Designing a nanobody against a nucleoid-associated protein

Our target is a nucleoid-associated protein from Candidatus Peregrinibacteria: MSKSTELNLFVFKGFFDTICRMGIGKMRDMYRLQRDAKRVKKQLKSVQVEAEGKYVRVTTNAEQEVLSIDVIHQSPSHEELCNDIVDCINRCMKKAQAYAADKMKDVMGELGLGGQ

Our starting binder is this nanobody: QVQLQESGGGLVQPGGSLRLSCAASGFTVSDYAVGWFRQAPGKEREFVAASSGSRGITNYADSVKGRFTISTDNAKNTVYLQMNSLNSGDTAVYYCAADLTKGDVDPNPKKYDYWGQGTQVTVSS

A model of the two together, with the target as the first chain:
């Protein structure tokens, strides 16, 4: 093996090592993003969002799934009851959206991606 | 001065109920996150429940979902933990804690900077 051949082998090895480390770094960043997104999704499922109206209390999770509707006061009509339910559901949806946005903003800030 | 004072602990029979109170001073409970943690002898402090006050967000540990309810009385600046269907696994010192920074209902005790002295709950066999 000549010295020129050995030097070329060292250059190739250093080049491939650099490419592998660059790829590992980017895969590590992708893995962290996926892990943080999974953590946020778990948090959104685990918390409860509540809104109370004149006649009902509505509970959802932060993934906007309705978990319960409880009658807390007797309504004078089915129309007023249903209107109160609609209002409470819509208020829960807004609270859930705000919470989810806040949690995603935290994740983006931790990764340096928050809307620069 | 931020202060948290727990009360309402005691001895209760299995299947019984108990309501804990956390009276807060130095901040408004409706503006921030207030939570309950518990610690049994020889175990790590574990998350029980937390409320974000007026944001309407709550979080419960899986072991207490459906049995425990966190609530607030804004006029008394007090957070409650209603505990139903108690069993021997619920025996612990219960601590009230507050997060006055982000107001998140996080199960991690390190997110809470202010703590009460604790109140003992004992479920007799």

The site spans two helical stretches of the target, K42 to S46 and K95 to E110, plus loop residue V47 and a strand from Q48 to E50. Numbering is sequential along each chain, not by an antibody scheme. All structures and effects here are computed, and none is confirmed by experiment.

In the binder's CDR2, G56 and T58 form backbone hydrogen bonds with target E50 and Q48, while I57 rests against target V47, V49 and Y99. CDR3 brings charged residues up to the helix carrying Y99. Each round mutates the best design so far, which I call the parent.

In round one, R55N/D104Q/V105L/D106T is predicted to be strongly unfavorable for binding. No reliable pose emerges. In the parent, binder D104 hydrogen-bonds to target Y99 and pairs with target K103, and binder V105 leans on target V47. Three charges disappear together, so we can't single out a cause.

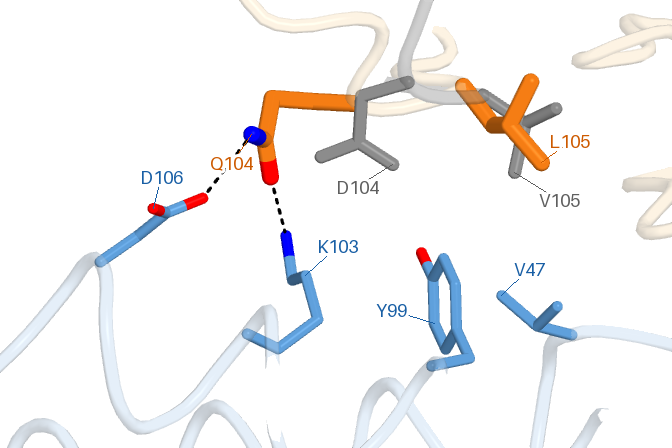
D104Q and V105L near target V47, Y99, K103 and D106, with old side chains gray, new ones orange and target residues blue. Only one of the repeated predictions is pictured each time, with dashes for its possible hydrogen bonds; some don't hold up in repeat predictions, and the text doesn't count them.

Round two is D104Y, and this variant is predicted to bind about as strongly as the parent. The tyrosine gives up the bonds to target Y99 and K103 and lies against target D102. Binder D106 takes over the salt bridge to K103, which may compensate. We keep the parent.

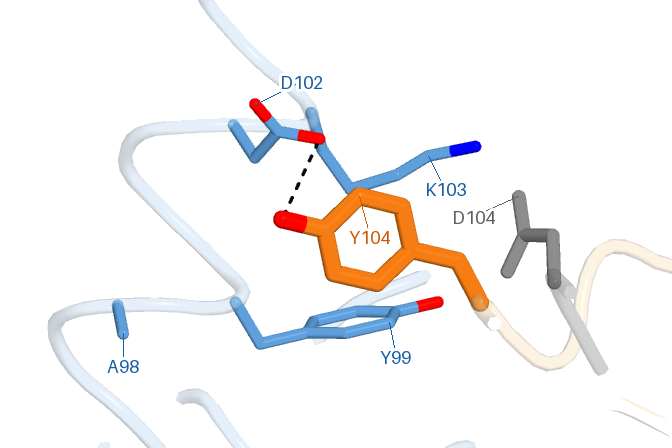
D104Y with target A98, Y99, D102 and K103.

Round three is N59I/K102N/D104Y/D106Y, and I'd sum up the prediction as much worse. The complex can't be modelled with confidence. Binder K102 had salt bridges to target D102 and D106, which a neutral asparagine cannot make, though that is only one possible cause.

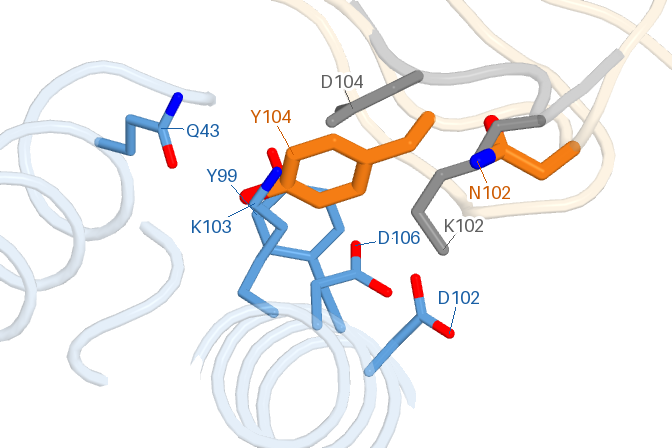
D104Y and K102N, laid onto the parent's pose, near target Y99, D102, K103 and D106.

In round four, R55Y/I57L/T58W/K102R sharply decreases the binder's predicted affinity. It has no dependable pose. Arginine preserves the charge at 102, but two CDR2 residues along the target strand change shape, which might disturb the backbone pairing.

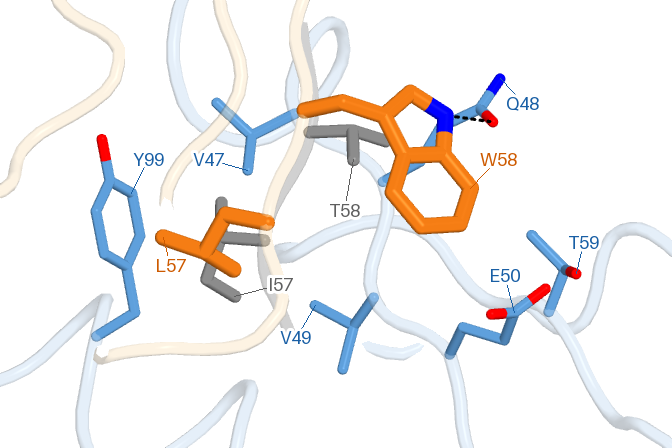
I57L and T58W beside target V47, Q48, V49, E50 and Y99.

For round five, R55G/N59D/D104Y/D106Y, the computed verdict is a far looser binder. Its placement is uncertain. Binder N59, which touched target V47, becomes charged, and neither CDR3 aspartate remains to pair with target K103. Either could contribute.

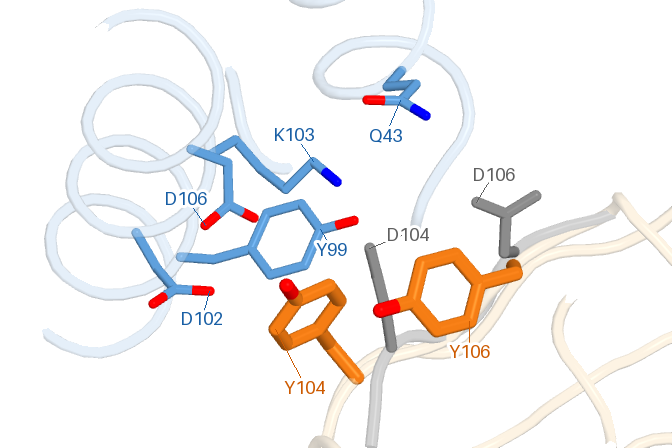
D104Y and D106Y, overlaid on the parent's pose, near target Q43, Y99, K103 and D106.

If round six's I57S/T58A/N59S/D104Y is tested, it is expected to come out far behind the parent. No convincing pose appears. D104Y was tolerated alone, so suspicion falls on the three smaller CDR2 side chains, which offer less surface to target V47, V49 and Y99.

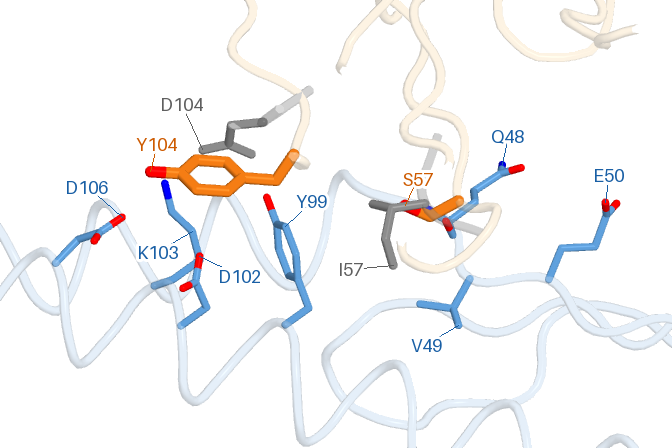
D104Y and I57S, set on the parent's pose, near target V49, Y99, D102 and K103.

In round seven, G56Y/D113N is predicted to be favorable for binding. Binder Y56 keeps the backbone bond to target E50 and adds packing against target K95, whose long side chain suits an aromatic ring. Binder N59 gains a hydrogen bond to target S46, and binder D106 a salt bridge to target K103. Position 113 has no lasting contact before or after, but we can't separate the two mutations. This becomes the parent.

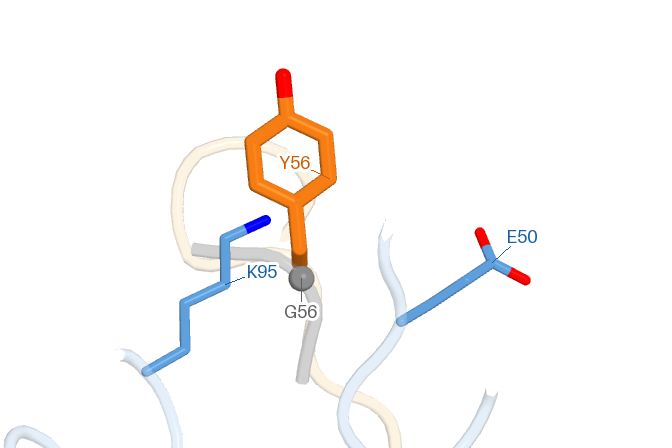
G56Y with target E50 and K95.

Round eight's R55A/Y56M/K102Y/V105L variant is expected to bind far less strongly. It yields no trustworthy pose. In this parent, binder R55 and K102 pair with target D102 and D106, respectively, so removing both positive charges may contribute.

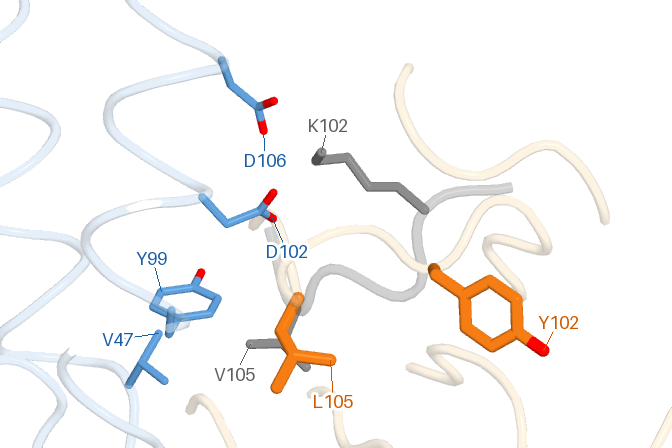
K102Y and V105L, superposed on the parent's pose, near target V47, Y99, D102 and D106.

Round nine is T58N, and the prediction, in a word, is worse. The backbone bond to target Q48 survives, so the contacts don't explain it. Threonine's branched side chain favors an extended backbone and may hold this segment better.

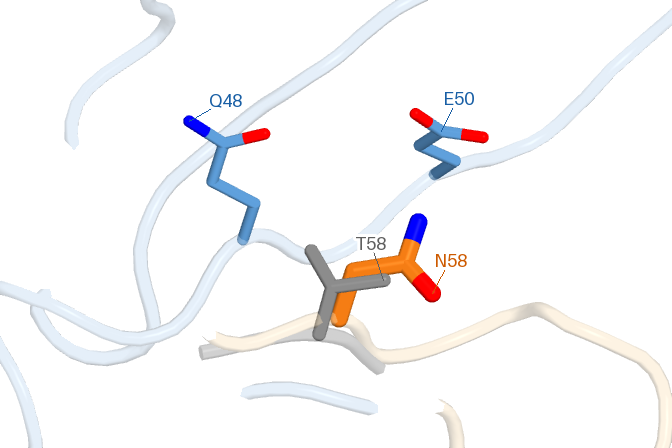
T58N beside target Q48 and E50.

In round ten, R55L/Y56G/T101R/D104Y increases the binder's predicted affinity. Binder L55 trades the salt bridge with target D102 for a backbone hydrogen bond to target K95. The restored G56 still bonds to target E50, and binder R101 makes no persistent contact. Binder Y104 spreads over target A98, Y99 and D102, removing a negative charge that sat near target D106. Binder V105 leaves target V47 for Y99 and gains backbone bonds to Y99 and K103.

CDR3 seems to sit more snugly on the helix, but D104Y alone was neutral earlier, so the credit belongs to the combination. This is our new parent, with D113N carried along.

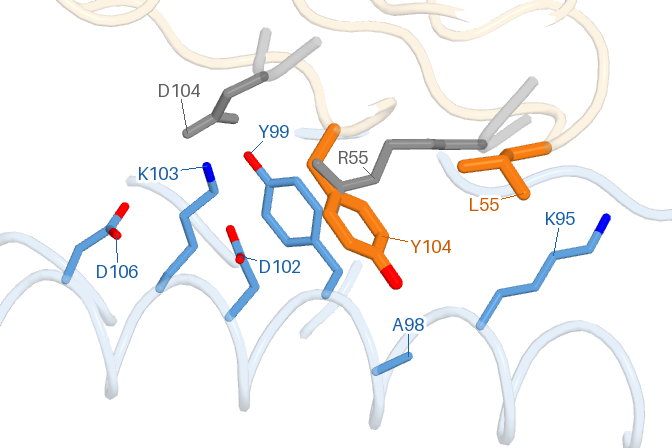
D104Y and R55L with target K95, A98, Y99, D102 and K103.

For round eleven, D106E in the binder, the prediction is much looser binding. One extra methylene is enough to lose a credible pose. The aspartate paired with target K103 while lying near the target's own negative D106, so I infer that the charge needs precise placement.

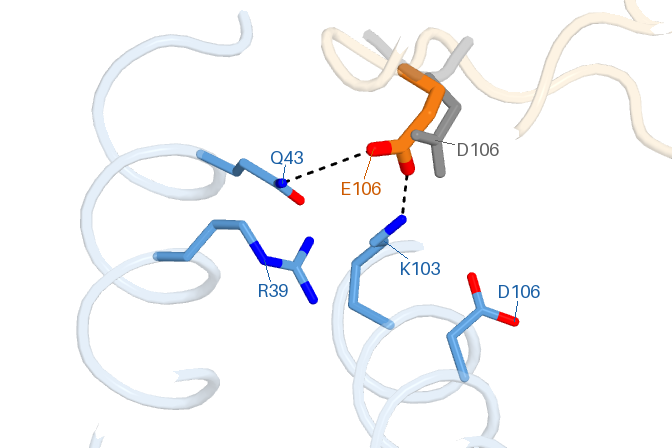
Binder D106E with target R39, Q43, K103 and D106.

If round twelve's L55I/I57T/Y104T/P107L is tested, it is predicted to finish far behind the parent. Its pose is unresolved. Threonines replace binder I57 and Y104, which both lay against target Y99, so lost nonpolar surface is a plausible cause.

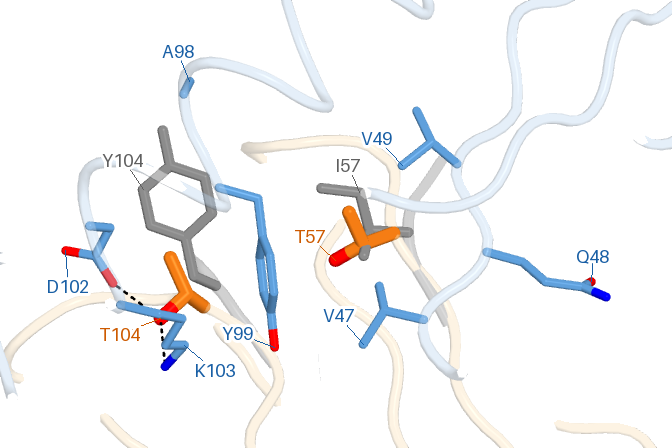
Y104T and I57T near target V49, A98, Y99 and D102.

In round thirteen, G56R/T58Q/Y104W/D106M is modelled as unfavorable for binding. Binder R56 forms salt bridges with target E50 and E52, though it approaches the positive target R57. Binder Q58 adds a hydrogen bond to target Q48, and binder W104 keeps the tyrosine's partners. But binder M106 swaps the salt bridge to target K103 for packing, binder I57 loses target Y99, and binder K102 loses target D106. Those losses may outweigh the gains.

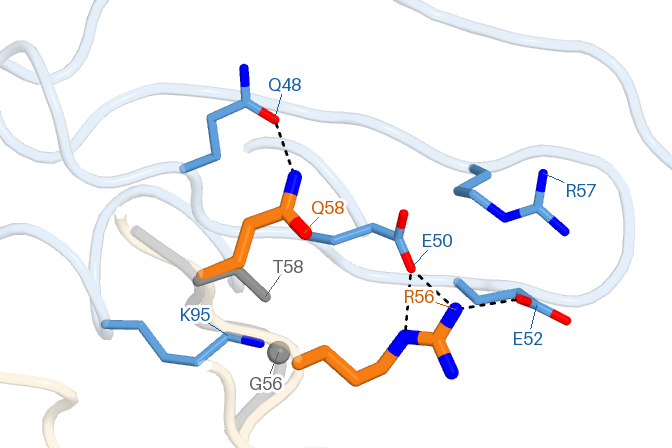
G56R and T58Q with target Q48, E50, E52 and R57.

Round fourteen's P107M variant is predicted to bind more strongly. Methionine keeps the packing against target Q43 and adds a backbone hydrogen bond to it. Proline lacks an amide hydrogen and restricts the backbone, so replacing it may be what allows that bond. This becomes the parent.

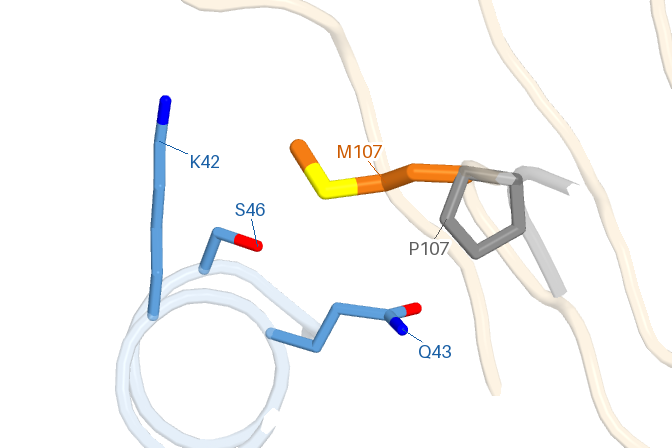
P107M with target K42, Q43 and S46.

Round fifteen is I57V, and I'd sum up its prediction as much worse. Valine still touches target Y99 and even adds target V47, so the contacts don't account for the drop. Perhaps isoleucine's extra carbon fills the space better.

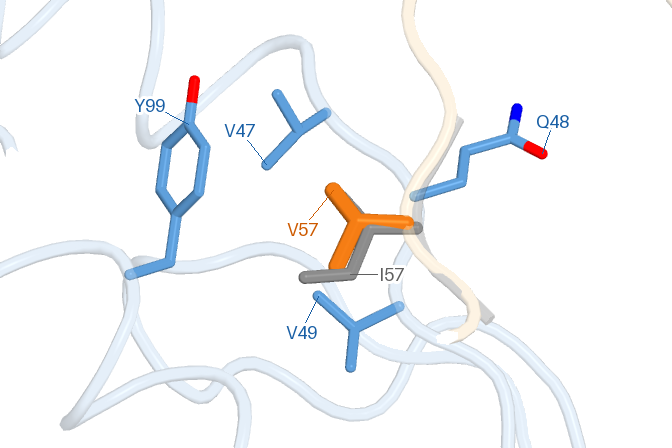
I57V with target V47, Q48, V49 and Y99.

The best design overall is therefore round fourteen's, carrying R55L/T101R/D104Y/P107M/D113N. It has a confidently modelled interface and is predicted to bind far better than the start.

Here is its sequence: QVQLQESGGGLVQPGGSLRLSCAASGFTVSDYAVGWFRQAPGKEREFVAASSGSLGITNYADSVKGRFTISTDNAKNTVYLQMNSLNSGDTAVYYCAADLRKGYVDMNPKKYNYWGQGTQVTVSS

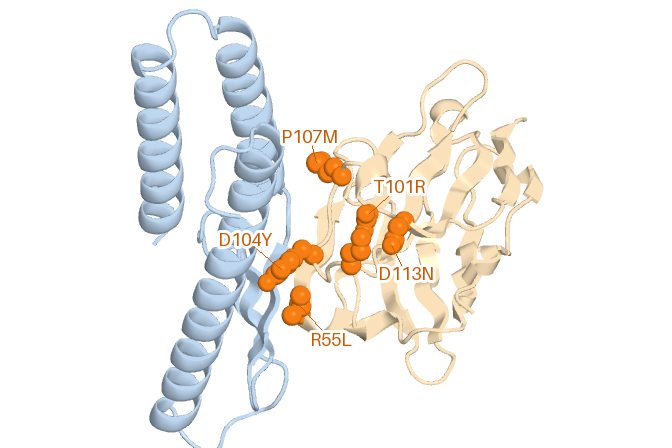
The final complex, with the target pale blue, the binder pale orange and side chains that differ from the start as orange spheres.

So what does this target want? In CDR2, the predictions favor backbone pairing from binder 56 and 58 to target E50 and Q48, with glycine or tyrosine at 56 and threonine at 58. They favor isoleucine at 57 against target Y99, and binder N59 bonding to target S46.

In CDR3, they favor binder Y104 and V105 against the helix around target Y99, with tyrosine helping only alongside other mutations. Charges should be complementary, with binder K102 facing target D102 and D106, and a short aspartate at binder 106 facing target K103. At binder 107, methionine is preferred to proline beside target Q43.

The predictions argue against even the conservative swaps I57V and D106E, and against T58N. Replacing K102 also looks risky, though it was only tried in combination. And an added contact, by itself, is no promise of tighter predicted binding.